# Mutating a minibinder against molybdopterin synthase

The target was the catalytic subunit of molybdopterin synthase.

Target sequence: MAVTIRLQREDFDAGAEMARLVGGRTDIGAVVTFSGICRDHEDGRGVTAMTLEHYPGMAEDEIARHVAEAQSRWPLQGVTVIHRYGRMTPGDNIVLVVTASAHRDAAFAAAEFLMDFLKTRAPFWKREEHGGAASWVDAKESDDHAARRWTAATSGRGRR

Starting binder sequence: NNLLVVRIEVGGRTIRMRGKPLQVVQQMKRLAKQMSPEAQEEFEAKFKVLFQREYDKYRRRNR

Structure prediction before any mutation:
Amino acid sequence: MAVTIRLQREDFDAGAEMARLVGGRTDIGAVVTFSGICRDHEDGRGVTAMTLEHYPGMAEDEIARHVAEAQSRWPLQGVTVIHRYGRMTPGDNIVLVVTASAHRDAAFAAAEFLMDFLKTRAPFWKREEHGGAASWVDAKESDDHAARRWTAATSGRGRR
Amino acid sequence: NNLLVVRIEVGGRTIRMRGKPLQVVQQMKRLAKQMSPEAQEEFEAKFKVLFQREYDKYRRRNR
């Protein structure tokens, strides 16, 4: 199973990353690609910039742990997770998740599982600038609700 | 594996957070949400430095 996990300041090319994951392979039947992009509004407020910071070593370790969990839950042929950090402005790429499997259900489920983790529990500090003021941003309640379907309380998912 | 502990002095109080690394980060986020903007900024700034130090120790203990 091919796995790429990168934290980086630099932009990425989602199409190139998908092509790299599937290139030359004949055992992949489905690929799901998700790109998170910096928006110009959050909670009704205009956003002029967003800065993401992380705890060096920890973000990589936690993402790797969740990729390993996805591998244990679904038959995956490949996973790519690229997450940016530093200062970003509206329109900039933030995160890429690519999952590849023989089966579309597995590719979709794994991508959703990884994105729910990245949006709600991943160890990033998010600051937003709104006309020159910065504030820390917590995960939304809706993101927390979505993430709970993958917790230990949902470990029996698919058993009944 | 070992648990991680972070202890922070803010607003004249000592706050202790204990758990696995991700749990400690989540505890910090929940507590910070309950603070005034000024206290939150101080708390998060201190947490960032102290947590990184403790995480580096934790990582060595757990490879």

All structures and outcomes described here were predicted computationally, and none was verified by experiment.

## 1. E44M/K48A

The double mutant E44M/K48A was predicted to bind more weakly than the starting design, which served as the reference. In binder helix 2, E44 had rested against target W125, while K48 had formed a salt bridge with target E53 and touched target Y55 and W125. The mutant could not be placed reliably. Alanine cannot form a salt bridge, a plausible cost, but the effects of the two mutations were not separated.

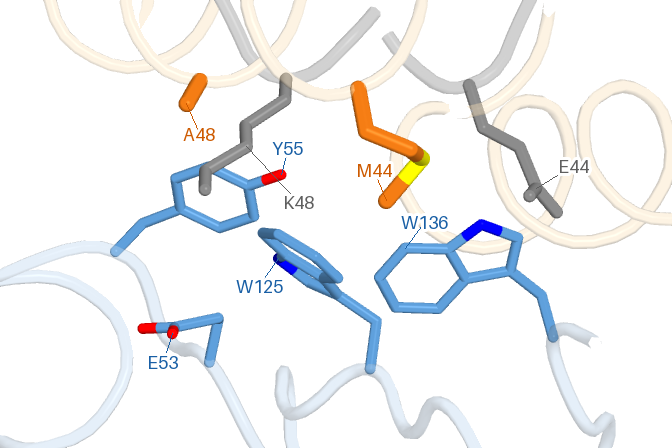
E44M/K48A, with old side chains in gray, new ones in orange, and target E53, Y55, W125 and W136 in blue. Here and below, any dashes link polar atoms that lie close in one sampled model; the text goes by what most predictions agree on, which may be fewer bonds.

## 2. Q52M

Q52M was expected to reduce affinity. The glutamine, in binder helix 2, had lain against target Y55 and hydrogen-bonded to the backbone of target P56. No dependable pose emerged for the mutant, but methionine lacks the amide that made this bond, which may explain the result.

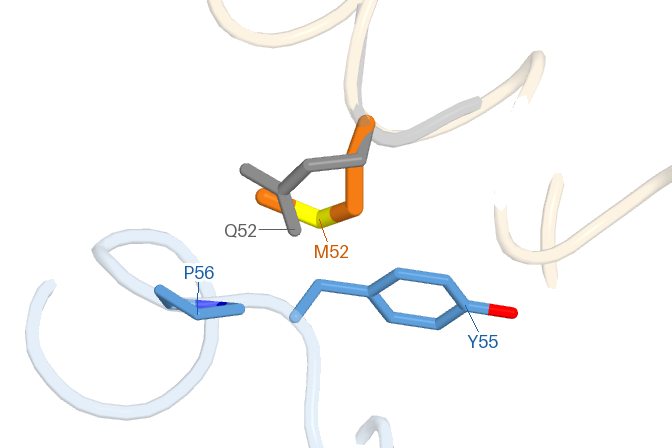
Q52M overlaid on the reference pose, beside target Y55 and P56.

## 3. Q52F

Q52F also gave a predicted loss, and its binding mode was uncertain. Phenylalanine could in principle stack with target Y55, but it cannot donate a hydrogen bond to target P56. Both mutants suggested that hydrophobic surface was a poor substitute for the amide here.

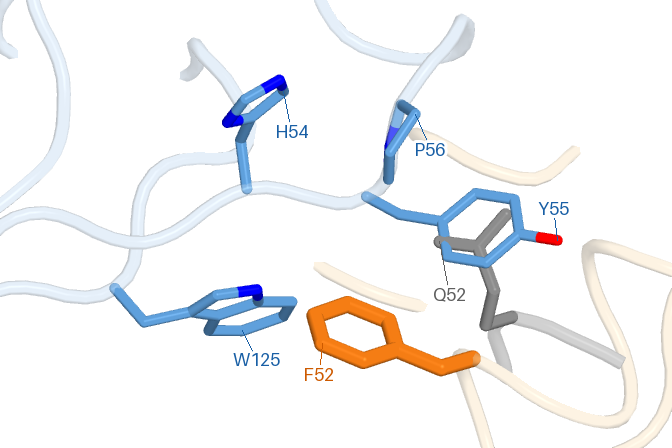
Q52F with target H54, Y55, P56 and W125.

## 4. M28A

The M28A mutant was predicted to bind more tightly and became the reference. Alanine, in binder helix 1, touched target W125 as methionine had, but the pose shifted. Binder V25 reached target Y55, and binder K29 gained a hydrogen bond to the backbone of target R121. Binder L22 exchanged target M58 and R121 for A122, while binder R59 left target G57. The smaller side chain probably let the helix settle differently against the bulky tryptophan.

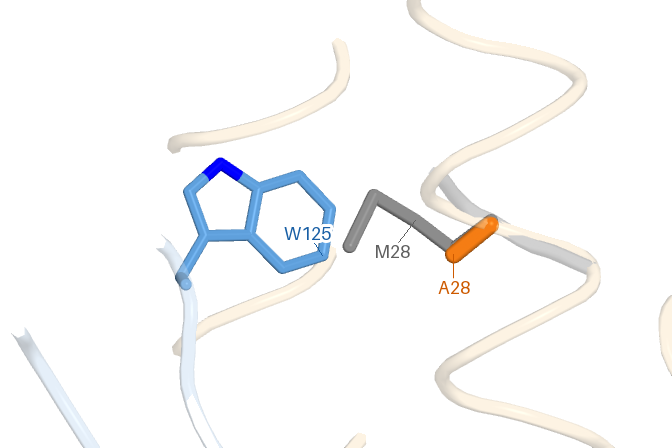
M28A beside target W125, with the old binder overlaid on the new pose.

## 5. Q34E/Y55I

Introduced into the M28A reference, Q34E/Y55I produced a large predicted loss. Binder Q34, in helix 1, had made no lasting contact. Binder Y55, in helix 2, had lain over target G57 and M58 and hydrogen-bonded to target D61. Isoleucine has neither the reach nor the hydroxyl of tyrosine, making it the likelier cause, although no reliable pose was found and Q34E could have contributed.

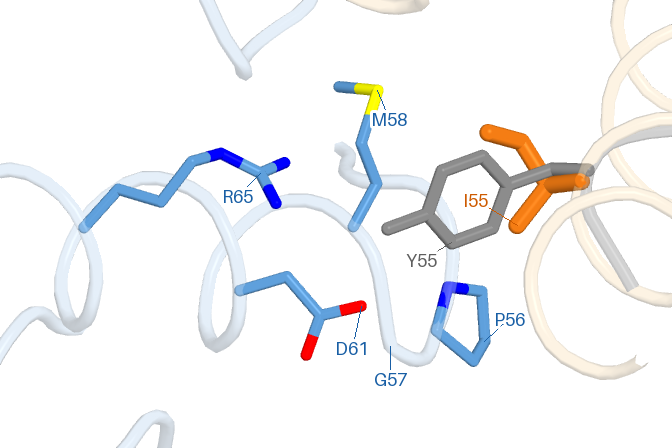
Binder Y55I overlaid on the reference pose, with target P56, G57, M58, D61 and R65.

## 6. F51W/Q52K

F51W/Q52K was expected to reduce affinity sharply. In helix 2, binder F51 had nestled against target Y55 and M58, next to the bond between binder Q52 and target P56. Tryptophan may have been too large, and lysine may have imitated the amide poorly. With the mutant's placement unresolved, neither idea could be confirmed.

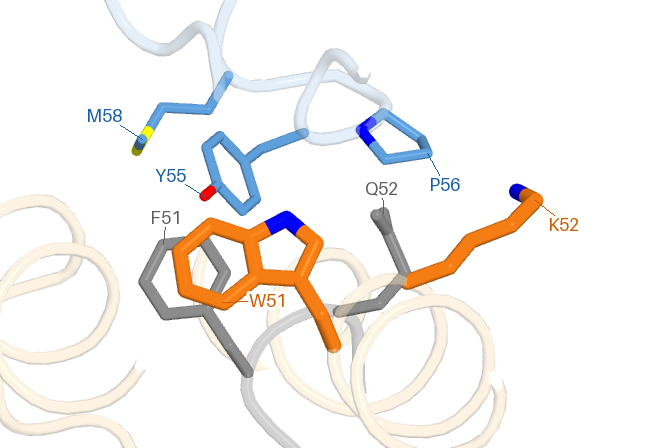
F51W/Q52K with target Y55, P56 and M58.

## 7. L22M

Weaker binding was predicted for L22M. The leucine, in binder helix 1, had contacted target E62, A122 and P123. Methionine kept E62 and P123 but traded A122 for target M58 and R121. As the pose moved, binder K29 lost its bonds to the backbone of target R121 and A122. The longer, more flexible side chain thus found new neighbors without apparently improving the fit.

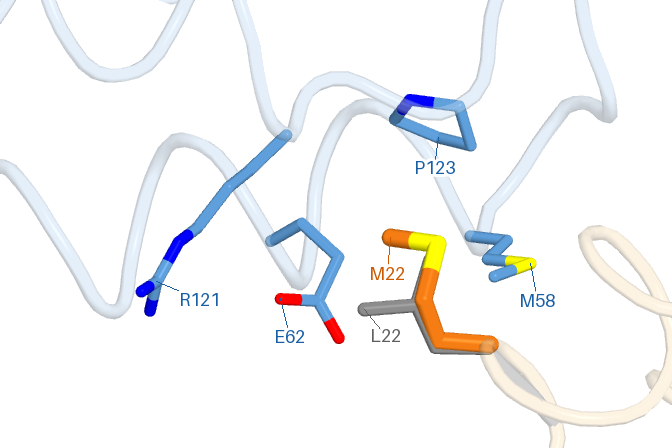
L22M with target M58, E62, R121 and P123, the old binder superimposed on the new pose.

## 8. K29F

K29F led to a predicted loss. From binder helix 1, the lysine had hydrogen-bonded to the backbone of target R121, A122 and F124 while leaning on target W125. Phenylalanine touched target W125 and W136 but made none of those bonds. In the shifted pose, binder K33 gained a salt bridge with target D138, and binder E44 lost its bridge with target R127. Added aromatic contact seemingly could not repay the lost polar interactions.

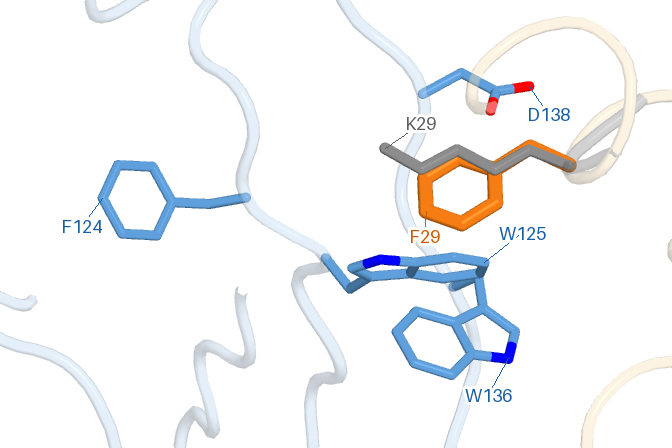
K29F with target F124, W125, W136 and D138, the old binder overlaid on the new pose.

## 9. M35Y/Y55N

The M35Y/Y55N mutant was predicted to bind far more weakly, and no trustworthy complex was obtained. M35, in a binder loop, had no persistent target partner. At binder position 55, asparagine is polar but probably too short to cover target M58 and reach target D61. This echoed Y55I, although each replacement of the tyrosine came with a second mutation.

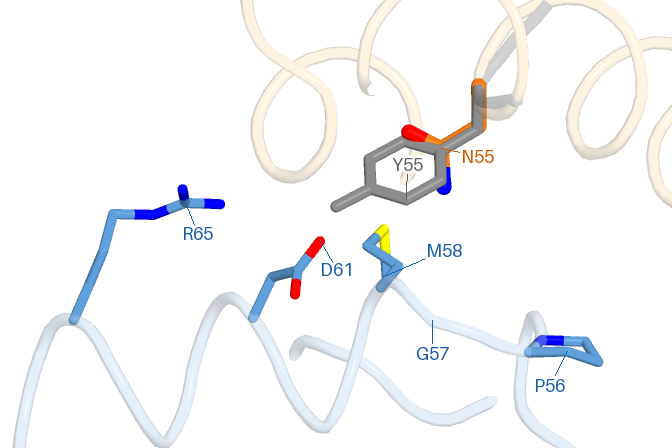
Binder Y55N superimposed on the reference pose, with target P56, G57, M58, D61 and R65.

## 10. L22H/K48R

A large predicted loss followed from L22H/K48R. Histidine put a polar ring where binder L22 had met target E62, A122 and P123. Arginine preserved the charge with which binder K48 had paired with target E53, but changed its shape and reach. The mutant's pose was uncertain, and either mutation could have been responsible.

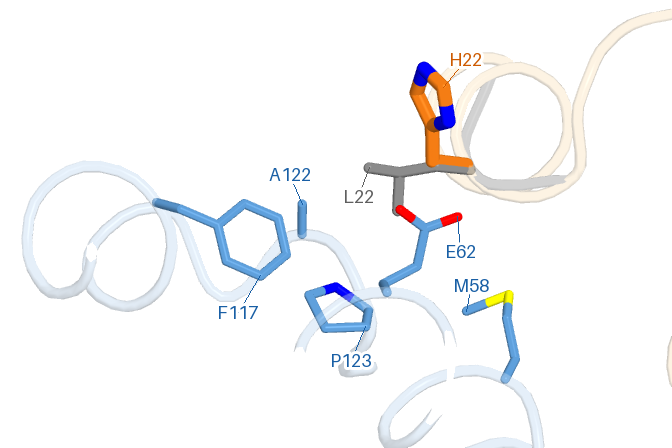
L22H overlaid on the reference pose, with target M58, E62, F117, A122 and P123.

## 11. R13F/P21Y

R13F/P21Y was expected to reduce affinity. Binder R13, in strand 2, had lacked a stable contact, whereas phenylalanine reached target W150. In helix 1, binder P21 had sat against target M58, which tyrosine only grazed. The pose shifted, bonding binder Q26 to the backbone of target R121 and releasing binder K29 from target R121 and A122. Poorer packing at position 21 may have outweighed the new contacts.

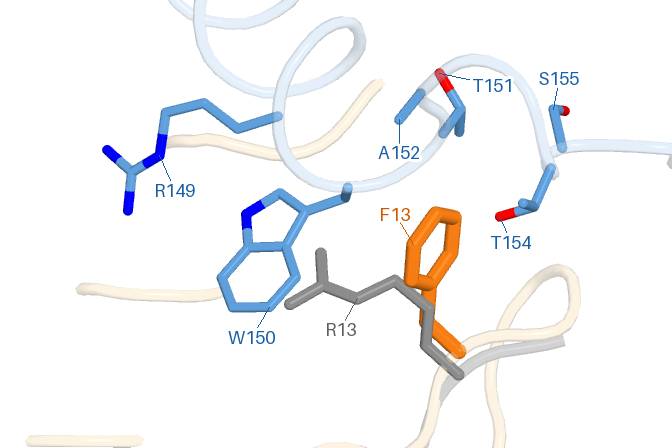
R13F near target R149, W150 and T151, with the old binder overlaid on the new pose.

## 12. K29R

The K29R mutant was predicted to bind more weakly. Arginine retained bonds to the backbone of target A122 and F124, but lost the bond to target R121 and the packing against target W125. The pose also moved, returning binder L22 to target M58 and R121. Positive charge alone appeared insufficient, perhaps because the slimmer lysine could lie along the tryptophan while reaching the backbone.

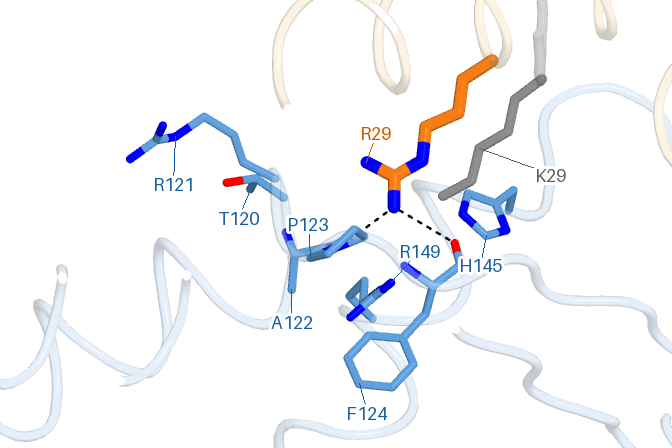
K29R with the target segment from T120 to F124, and target H145 and R149.

## 13. L22V/A28M

For L22V/A28M, the outcome was a predicted loss. Valine touched target M58 and E62 but no longer A122 or P123. The restored methionine merely brushed target Y55, whereas alanine had rested on target W125. Reversing M28A probably accounted for some of the loss, given mutant 4, but the share due to valine remained unknown.

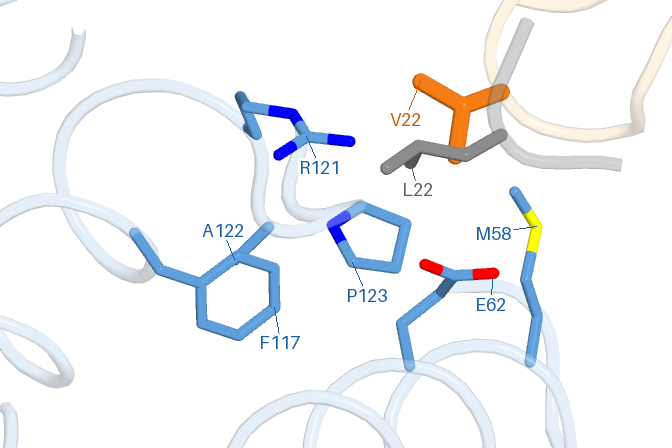
L22V with target M58, E62, F117, R121, A122 and P123.

## 14. P21L

P21L was expected to reduce affinity greatly, and it left the binder without a well-defined pose. Proline had contacted only target M58, which hardly explained so large an effect. Considered alongside P21Y, the result suggested that proline's compact ring or its restraint of the helix 1 backbone mattered.

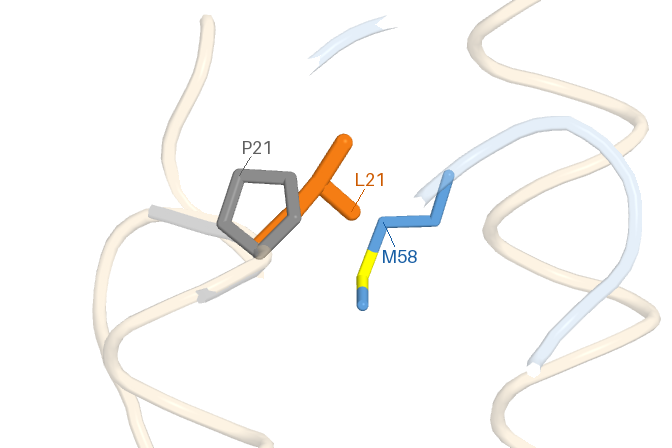
P21L overlaid on the reference pose, beside target M58.

## 15. Q27M/K29Y

Q27M/K29Y brought a predicted loss. Neither side chain at binder position 27, in helix 1, engaged the target steadily. Tyrosine at position 29 gave up the lysine's backbone bonds and only skimmed target W125 and K126. Binder A32 and F43 moved against target W125, apparently without making up the difference.

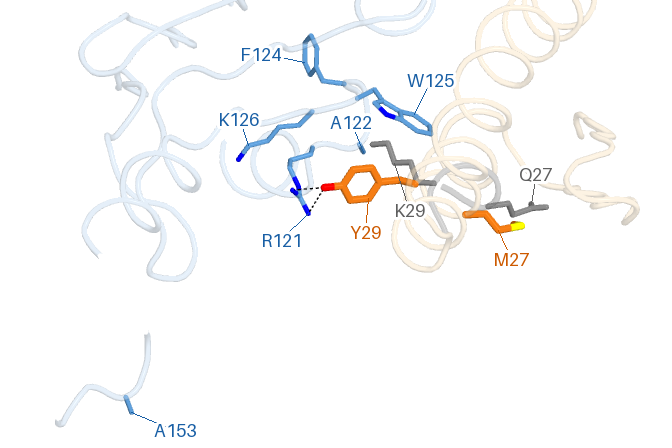
Q27M/K29Y with target R121, A122, F124, W125, K126 and A153.

## 16. F47I

The F47I mutant was predicted to bind more weakly. In binder helix 2, phenylalanine had spanned target Y55 and W125. Isoleucine touched only the tyrosine, and the binder adopted a different pose. A shorter side chain that branches near the backbone may have been unable to reach both rings.

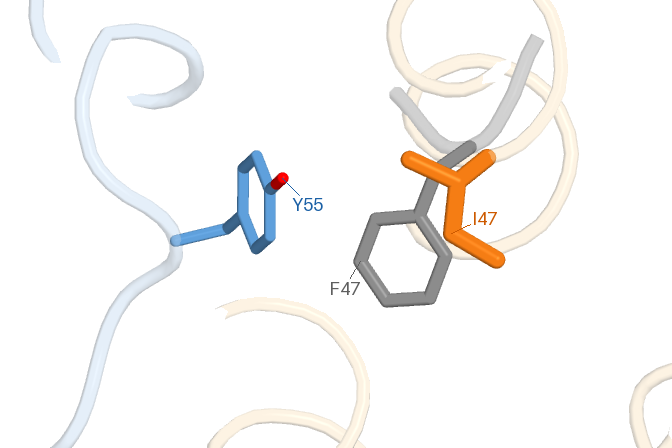
F47I beside target Y55, with the old binder superimposed on the new pose.

## 17. K29Y

On its own, K29Y was expected to reduce affinity, so Q27M was not needed for a predicted loss. Tyrosine lay against target W125 in a shifted pose but formed no bonds to the target backbone. As with K29F, ring contact seemed an inadequate replacement for the lysine's combination of packing and hydrogen bonding.

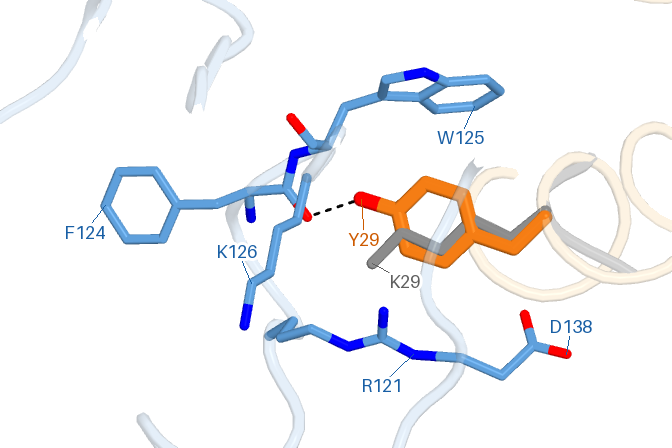
K29Y with target R121, F124, W125, K126 and D138, the old binder overlaid on the new pose.

## 18. E44M/F47Q

E44M/F47Q produced a large predicted gain and became the reference. Methionine at binder position 44 gave up the salt bridge with target R127 but packed against both target W125 and W136. Glutamine at position 47 kept contact with target Y55 and W125, unlike isoleucine, and added a hydrogen bond to that tyrosine. The pose shifted, bringing binder L22, V25 and A32 against target M58, P123 and W125, respectively. Binder K29 lost its bonds to target R121 and A122, suggesting that these were dispensable.

A flexible, nonpolar side chain plausibly suited the tryptophans, and an amide the tyrosine's hydroxyl. Neither mutation could be credited alone: F47Q was never tested singly, and E44M had also appeared with K48A in a predicted loss.

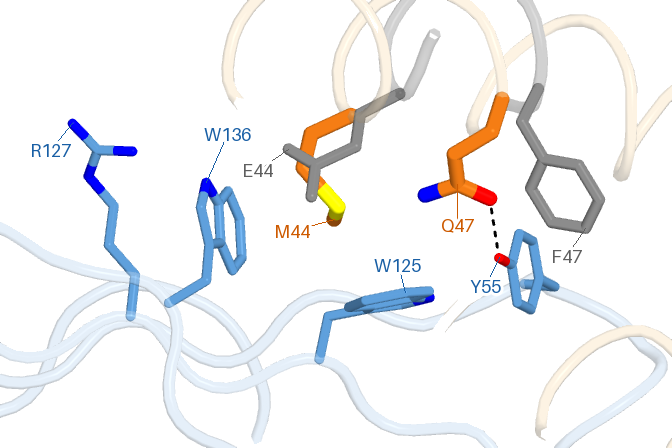
E44M/F47Q with target Y55, W125, R127 and W136.

## The resulting design

The best design was M28A/E44M/F47Q. It had a confidently modelled interface and was predicted to bind far more tightly than the starting binder.

Final sequence: NNLLVVRIEVGGRTIRMRGKPLQVVQQAKRLAKQMSPEAQEEFMAKQKVLFQREYDKYRRRNR

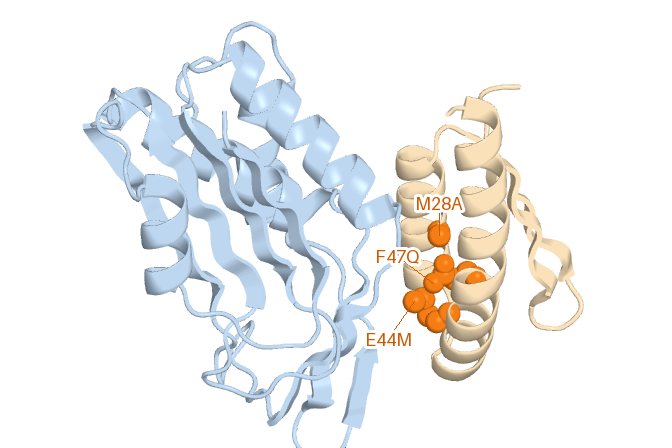
The final complex, with the target in pale blue, the binder in pale orange and the side chains changed by M28A/E44M/F47Q as orange spheres.

## What the target wanted from a binder

The predictions favored close packing around target Y55, M58, W125 and W136, supported by specific polar contacts. In binder helix 1, this meant proline at 21, leucine at 22 and a small alanine at 28, with V25 and A32 adding nonpolar contact. Lysine was preferred at 29, where no other residue tried both bonded to the backbone of target F124 and packed against target W125.

In binder helix 2, the favored combination was methionine at 44 with glutamine at 47. Alongside them, binder K48 paired with target E53, binder F51 covered target Y55 and M58, and binder Q52 bonded to the backbone of target P56. Binder Y55 and R59 engaged target D61. Support for binder positions 48, 51 and 55 came only from double mutants, and positions 25, 32 and 59 were never varied.

The predictions argued against larger side chains at binder position 21, aromatics or arginine at 29, isoleucine at 47 and hydrophobic replacements at 52. Added bulk or hydrophobicity alone was not a dependable route to tighter predicted binding.